# Recognising the nascent polypeptide-associated complex protein of Aeropyrum pernix

An arginine stands among the methionines and leucines of a helix near the N-terminus of the target, the nascent polypeptide-associated complex protein from Aeropyrum pernix. It places a positive charge at the rim of a largely nonpolar site that continues across several strands. All structures and effects described here come from computer prediction, and none has been confirmed by experiment.

Target sequence: MLPVNPRDLEKMMRRLGIKVEQLSADEARIVLGSGETMVFRSPTVIVMRAKGQPPMVYLVGDYTVEKPREETAAEITEEDVALVAEQAGVSMEEARKALEESGGDIAEAILRLKGEE

Starting minibinder, 94 residues: GPPSLKAYLYLFVALDDGKAALQRFPGPVKTKNKAPAPEEEKLSDEAKKALEAAMKEVGAKEAAATPMKVKYKEDGKEKEATLYLFVLYKDDDD

Folding the sequences together gives this model.
């Protein structure tokens, strides 16, 4: 028989010295040993703390995995900007901004610009 | 893309003296990701019953359970409790 009484749970948590908190988060990122990053958007975060023990953090929500990026940002050349501008049909200024936001990745910059229309 | 799921979160606490409680967190939470299913041999009989009851309550098809053992003192004696965070998944068919 399972009790579902919230007062019983609260009482037990006090006996155990355990605090459970639910937090709102805009983003959570986990950088893995591989260099990949798990990116959670608006996850539910539950933190459980017990005296004498390390805290536990539980993340529930959607995530994507970002591959590691090159340490050095790619150098953006005027040729790169011109290519993006031509392929996406935008000004040089718009192309440069998209390339900067894309870390120098021409294909990504073009896709971003076409998605904004 | 993969179908969206509803995730229902429960805290289950079991004490050495046989007392237990199960409480649902606010939710559900939408997600496209699932945690791995629990290894059945690592769940006590009481935890299995609690998990099954929670799954039936929300109509969940799959679940994850994460145990944590906590030591505490009561009446000068060291005692142990087991906590589980249950995550129960149901298809989000609106």
């Amino acid at each position: 028989m399972l009790p579902v009484n919230p007062r019983d749970l609260e009482k037990m948590m006090r006996r155990l010295g355990i605090k459970v908190e639910q937090l709102s988060a805009d983003e959570a990122r986990i950088v893995l040993g591989s260099g990949e990053t798990m990116v959670f958007r608006s996850p539910t975060v539950i933190v459980m703390r017990a005296k004498g023990q390390p805290p536990m953090v539980y993340l529930v929500g959607d995530y994507t995995v970002e591959k590691p990026r090159e340490e050095t940002a790619a150098e953006i050349t005027e040729e790169d900007v011109a290519l993006v501008a031509e392929q996406a049909g935008v000004s040089m200024e718009e192309a440069r901004k998209a390339l900067e936001e894309s870390g120098g990745d021409i294909a990504e910059a073009i896709l971003r610009l076409k998605g904004e229309e | 893309g993969p179908p969206s799921l509803k995730a229902y979160l429960y805290l289950f606490v079991a004490l050495d003296d046989g007392k237990a409680a199960l409480q649902r967190f606010p939710g559900p939470v939408k997600t496209k990701n699932k945690a791995p299913a629990p290894e059945e041999e690592k769940l006590s009989d009481e935890a299995k019953k609690a998990l099954e009851a929670a799954m039936k309550e929300v109509g969940a098809k799959e679940a994850a359970a994460t145990p944590m053992k906590v030591k505490y003192k009561e009446d000068g004696k060291e005692k142990e409790a087991t906590l589980y965070l249950f995550v129960l998944y149901k298809d989000d068919d609106d």

That arginine, Arg15, initially forms salt bridges with binder Asp17 and Glu74. Binder Val13, Leu15, Ala21 and Gln23 lie against the target helix, while binder Leu9, Val29, Thr66, Met68 and Leu85 cover the target strands. Each round mutates the incumbent, the best design so far.

## The target's Val60 patch and N-terminal segment

Round 1 introduces A20G, V29L and K69L, and the predicted effect is negative. In the incumbent, Val29 on strand 3 rests against target Thr44 and Val60, whereas Ala20 in a loop and Lys69 on strand 4 only graze the target. Leucine may fit the valine's space poorly, and glycine may loosen the loop, but the variant has no reliable docked structure in which to check either idea.

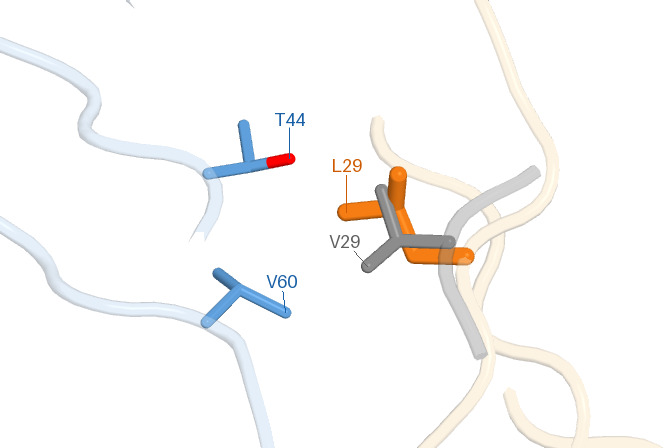
V29L beside target Thr44 and Val60, with the old side chain gray, the new one orange and target residues blue. The close-ups each come from a single predicted structure, whose polar contacts are dashed; a bond that most other predictions lack is treated as absent in the text.

Round 2 pairs Q23F with V29F, leaving predicted binding about the same. Gln23, on binder strand 2, originally meets target Pro6 and Leu9. Phenylalanine offers more nonpolar surface both there and at position 29, but the model cannot place this variant with confidence, so what the rings touch is unknown. Neither is kept.

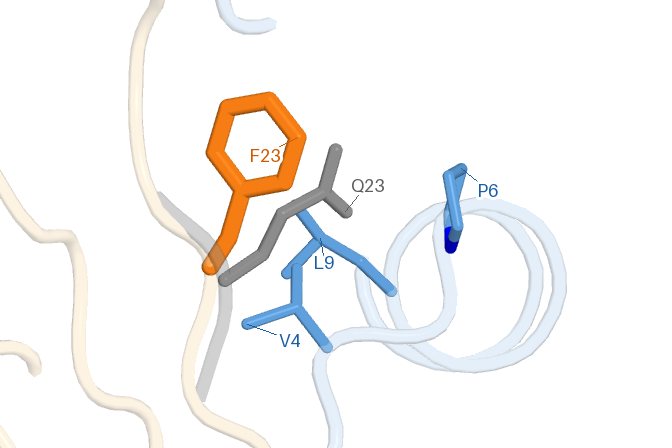
Q23F with target Val4, Pro6 and Leu9.

Round 3 tries L22I alone, and the predicted effect is neutral. The leucine on binder strand 2 brushes target Pro3 and Val4; isoleucine, branched nearer the backbone, settles against Val4. Elsewhere, binder Phe12 gains target Leu2 while binder Gln23 loses target Pro6, among other shifts. These exchanges may cancel, and the starting design stays.

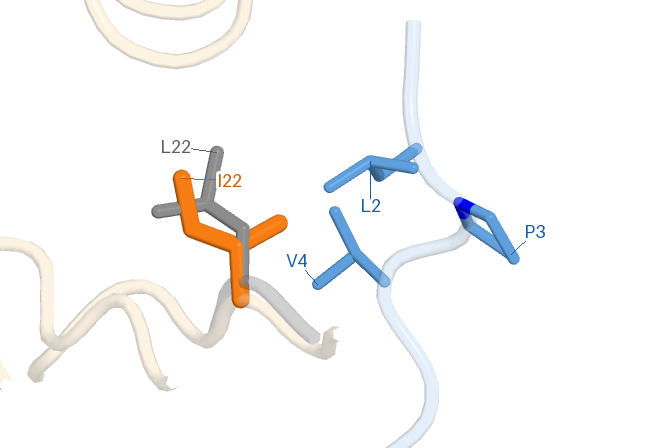
L22I with target Leu2, Pro3 and Val4.

In round 4, L9F, A20G and L22F bring no appreciable predicted change. Binder Leu9, on strand 1, lies against target Val60 beforehand, and the other two positions make only glancing contacts. The mutant's placement is too uncertain to show whether the larger side chains find room, and the set is dropped.

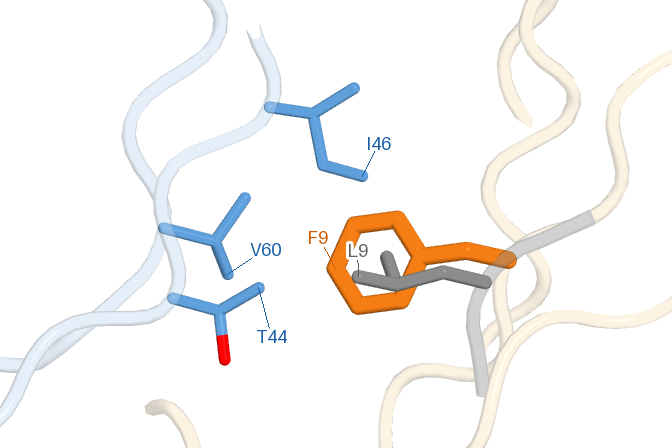
L9F with target Thr44, Ile46 and Val60.

With A20Y, the round 5 design is about as likely to bind as the incumbent, by the model. The binder's loop alanine just reaches target Pro3 and Met12. Tyrosine could extend farther, but no dependable arrangement of the complex emerges to show it doing so. Alanine remains.

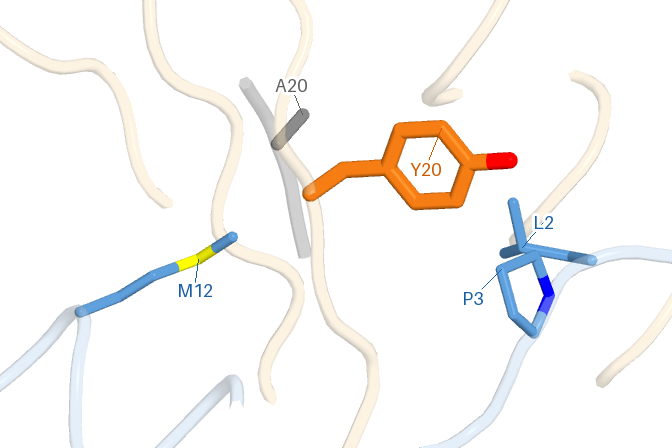
A20Y with target Leu2, Pro3 and Met12.

## The target helix and the neighbouring strands

Round 6 combines V13I, L15P and M68R for a predicted gain, and all three enter the incumbent. On binder strand 1, Ile13 keeps target Met12 and exchanges target Leu9 for Met13, while Pro15 keeps target Met12 but gives up Leu16. On strand 4, Arg68 preserves the methionine's contact with target Met56 and adds hydrogen bonds to the backbone of target Met48 and Pro54.

Arginine plausibly suits this spot because its aliphatic stem can pack while its tip donates hydrogen bonds to carbonyl oxygens, although this round cannot divide the credit. The gain comes despite the loss of the salt bridge from binder Asp17 to target Arg15.

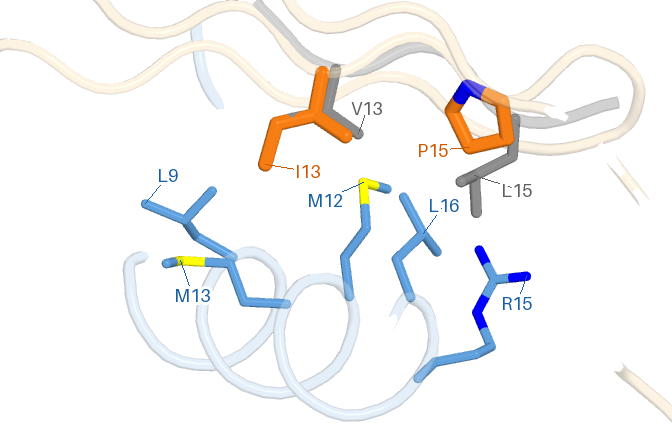
V13I and L15P with target Leu9, Met12, Met13, Arg15 and Leu16.

Round 7 brings L11F, T66W and Y72W, and the result is expected to be a far weaker binder. In the incumbent, Leu11 on strand 1 sits against target Val20 and Met48; on strand 4, Thr66 meets target Tyr58 and Tyr72 meets target Leu16. Each mutation enlarges a side chain already in contact, which suggests crowding, though there is no trustworthy model of the complex to locate a clash.

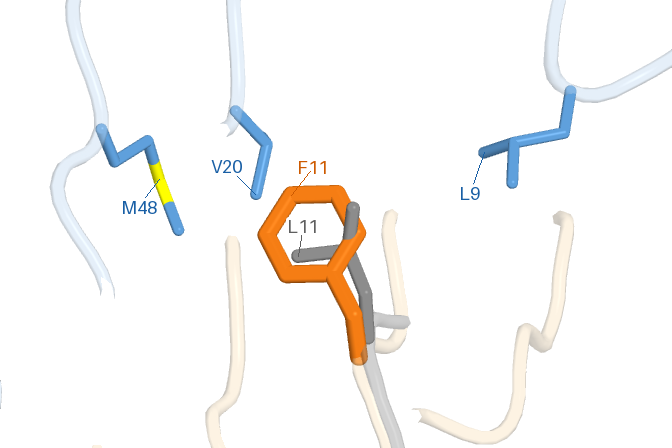
L11F with target Leu9, Val20 and Met48.

The round 8 mutations, Q23Y and E52K, are predicted to strengthen binding, and both carry forward. Binder Gln23 by now lies only against target Leu9, whereas tyrosine spans Pro6 and Leu9. Aromatic faces often pack well against proline rings. Next door, binder Leu22 gains a backbone-to-backbone hydrogen bond with target Val4, and binder Arg24 meets target Pro3. Binder Asp17 also gains a backbone hydrogen bond to target Arg15. Position 52, in the binder's helix, has no steady contact before or after, so tyrosine is the likelier contributor, though it is not tested alone.

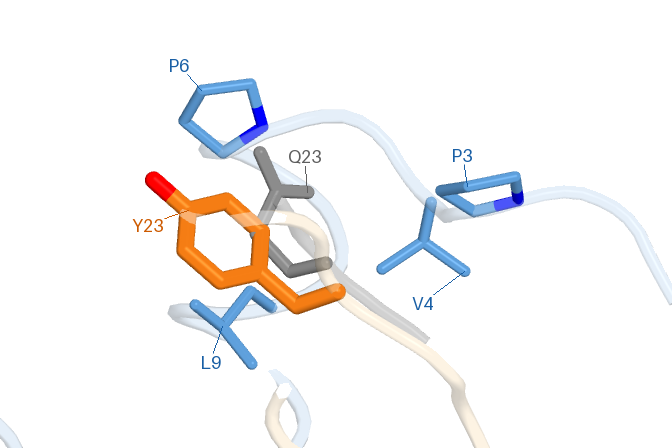
Q23Y with target Pro3, Val4, Pro6 and Leu9.

## Polar contacts and the packing around them

Round 9 makes L22F and T31P, with a large predicted loss. Besides its backbone bond, binder Leu22 had rested on target Met1 and Pro3, and Thr31 on strand 3 had hydrogen-bonded to target Asp62. Proline has neither a hydroxyl nor an amide hydrogen and tends to disrupt strands. That makes T31P a reasonable suspect, especially as L22F was part of a neutral set in round 4. Position 22 has since become more engaged, however, and the variant cannot be docked reliably, so either mutation could be responsible.

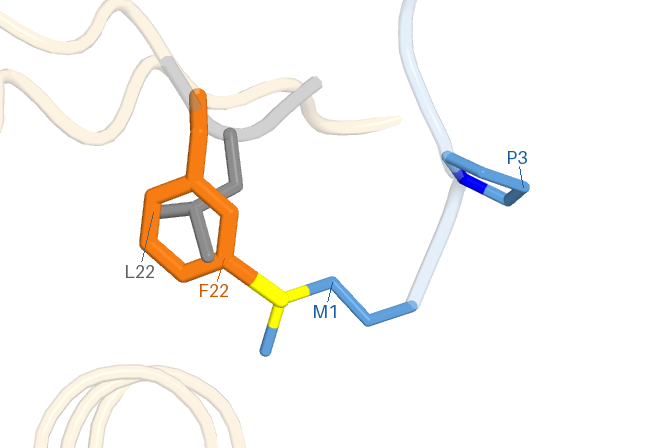
L22F with target Met1 and Pro3.

For F12M and L85I in round 10, the prediction is essentially unchanged. Binder position 12, on strand 1, touches target Met1 with either side chain, and position 85, on strand 5, retains target Met48 and Tyr58. Both places appear to tolerate these nonpolar exchanges, but the incumbent stands.

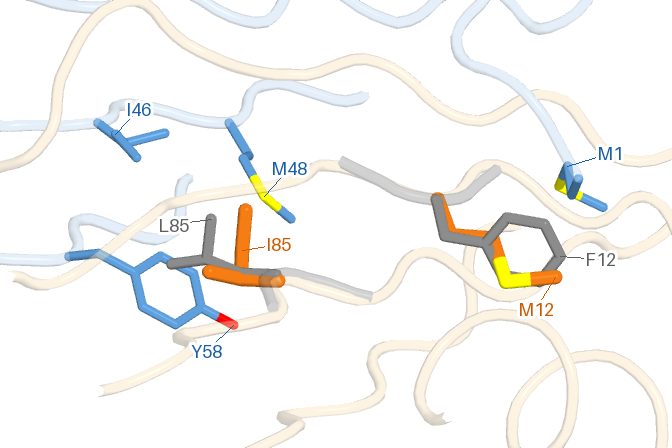
L85I and F12M with target Met1, Ile46, Met48 and Tyr58.

Round 11 applies K19E, Y23E and R68Q, making the design less likely to bind, by the model. Binder Glu23 keeps target Leu9 but loses Pro6, and puts a charge beside nonpolar surface. Binder Gln68 still meets target Met56 but lacks arginine's hydrogen bonds to the backbone. Loop position 19 only skims target Met12 in either form, so the other two mutations offer the readier explanation.

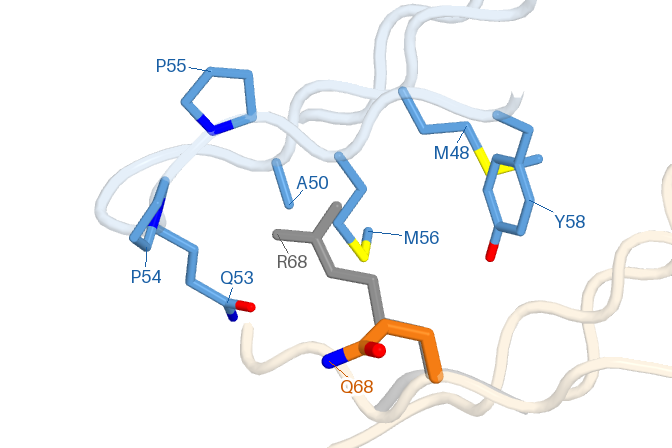
R68Q with target residues including Met48, Pro54 and Met56.

Round 12 tests Y23L and E74D, and the predicted effect is strongly negative. Leucine at binder position 23 also retains target Leu9 without Pro6, hinting that nonpolar character alone is insufficient. On strand 4, Glu74 had lain along target Arg15 and formed a salt bridge with it; aspartate, one methylene shorter, hardly reaches it. Conserving a charge need not conserve an ion pair, although the two mutations' shares of the loss are unknown.

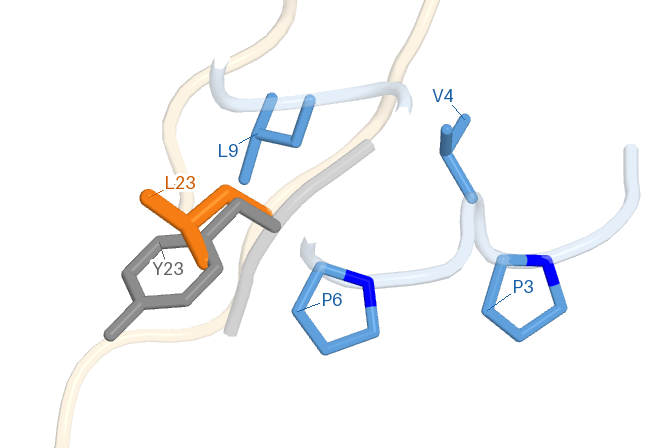
Y23L with target Pro3, Val4, Pro6 and Leu9.

In round 13, L9F with R68Q is predicted to weaken binding. The incumbent's Leu9 contacts target Ile46 and Val60, but phenylalanine, despite its size, holds only Val60. Binder Gln68 again forfeits the hydrogen bonds to target Met48 and Pro54. Poorer fit and lost polar contacts may both contribute, and the round 8 design remains the incumbent.

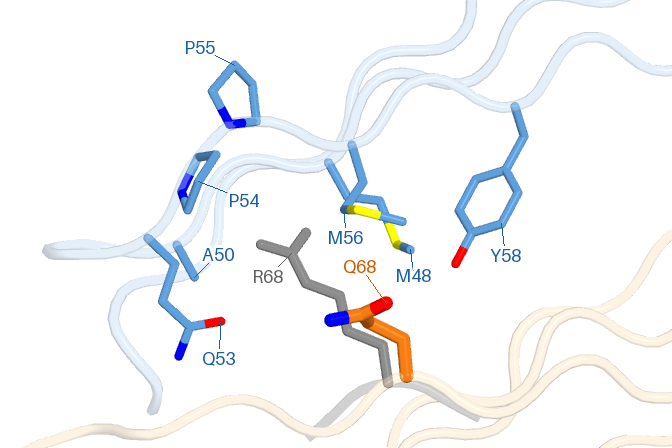
R68Q among target Met48, Ala50, Gln53, Pro54, Pro55, Met56 and Tyr58.

## The margins of the interface

Round 14 joins K19E to V87I for a slight predicted gain, and both are retained. Binder Glu19 grazes target Met12 just as lysine did. On strand 5, Ile87 just reaches target Val60, where valine had no steady contact, and binder Asn33 gains a backbone hydrogen bond to target Asp62. Binder Lys19 lay near target Arg15 in the starting design, so charge reversal may ease repulsion, but no new salt bridge appears and neither mutation is isolated.

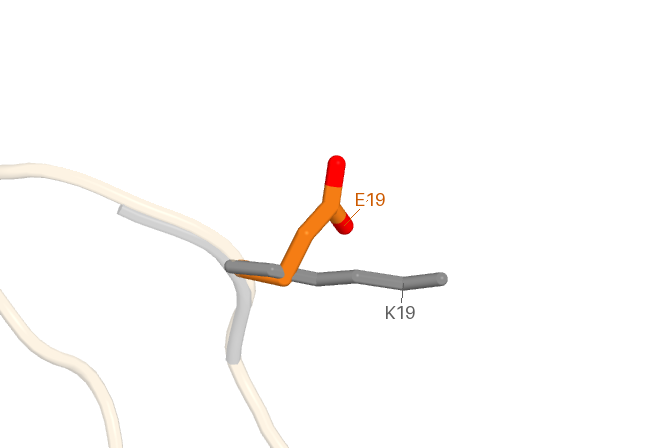
K19E, with no target residue close enough to be drawn.

After L88V in round 15, the design is expected to be a slightly stronger binder and becomes the incumbent. Neither side chain at this strand 5 position holds a steady contact with the target, so the contacts do not explain the result. Valine's general preference for strands could help indirectly.

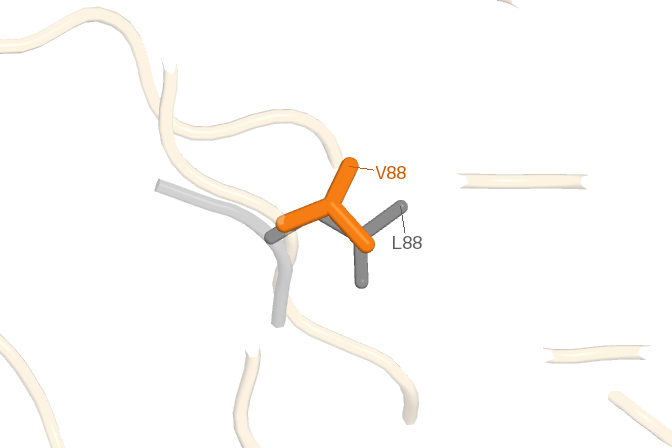
L88V, with no target residue within drawing range.

## Around target Pro6 and Pro54

Round 16 makes Y10F and Y23F, and the predicted effect is slightly negative. Both mutations remove a hydroxyl. Binder Phe23 still covers target Pro6 and Leu9, consistent with the ring supplying that packing. On strand 1, position 10 loses its faint touch on target Pro3, and binder Arg24 and Glu57 lose that proline too. The small cost cannot be assigned to one hydroxyl, and both tyrosines stay.

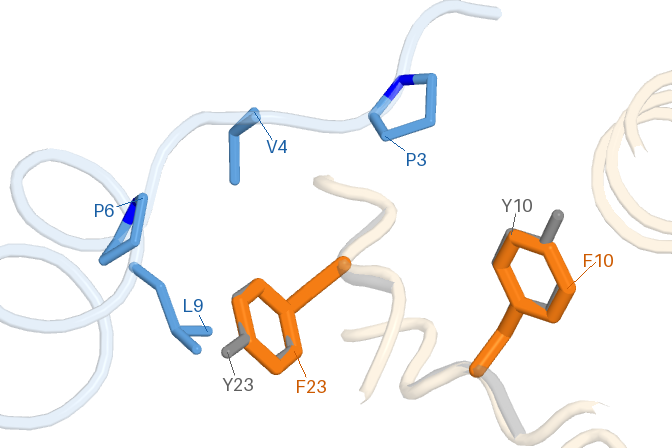
Y23F and Y10F with target Pro3, Val4, Pro6 and Leu9.

Round 17 takes R68Q alone and yields a slight predicted loss. Glutamine maintains contact with target Met56 but, being shorter, apparently cannot reach the backbone of target Met48 and Pro54. This isolates a modest advantage for arginine over glutamine, and suggests that companion mutations added to the larger losses of rounds 11 and 13. Arginine is kept.

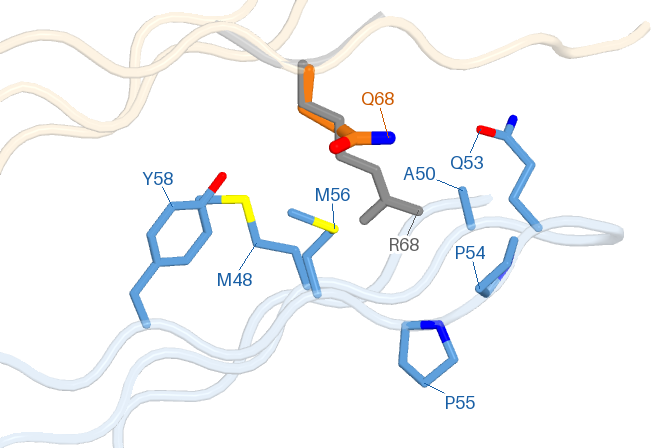
R68Q beside target Met48, Pro54, Met56 and their neighbours.

## The interface as a whole

The best design is the round 15 incumbent, carrying V13I, L15P, K19E, Q23Y, E52K, M68R, V87I and L88V. It is expected to be a far stronger binder than the starting design, though its modelled interface is only moderately confident.

Final sequence: GPPSLKAYLYLFIAPDDGEAALYRFPGPVKTKNKAPAPEEEKLSDEAKKALKAAMKEVGAKEAAATPRKVKYKEDGKEKEATLYLFIVYKDDDD

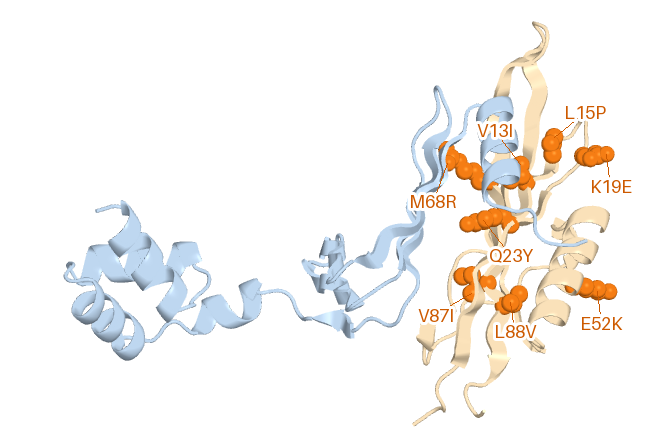
The whole final complex, with the target pale blue, the binder pale orange and side chains that differ from the start as orange spheres.

The predictions favor a fitted nonpolar surface bordered by polar groups with enough reach. Binder position 23 appears to need an aromatic ring across target Pro6 and Leu9, with tyrosine in the best design. Position 68 favors arginine, which combines packing against target Met56 with hydrogen bonds to the target backbone. Position 74 appears to need glutamate's length to pair with target Arg15. Of these preferences, only arginine over glutamine is tested in isolation.

Between them, the favored design lays medium-sized aliphatic side chains at binder positions 9, 11, 29, 83 and 85 over the target strands, and Ile13 and Tyr72 against the helix. It also keeps hydrogen bonds from binder Leu22 to target Val4 and from binder residues 31 to 33 to target Asp62. With the caution due to mutations made in groups, the predictions argue against adding several bulky rings where packing already exists, placing proline at position 31, removing the ring at 23, or shortening the charged side chains at 68 and 74.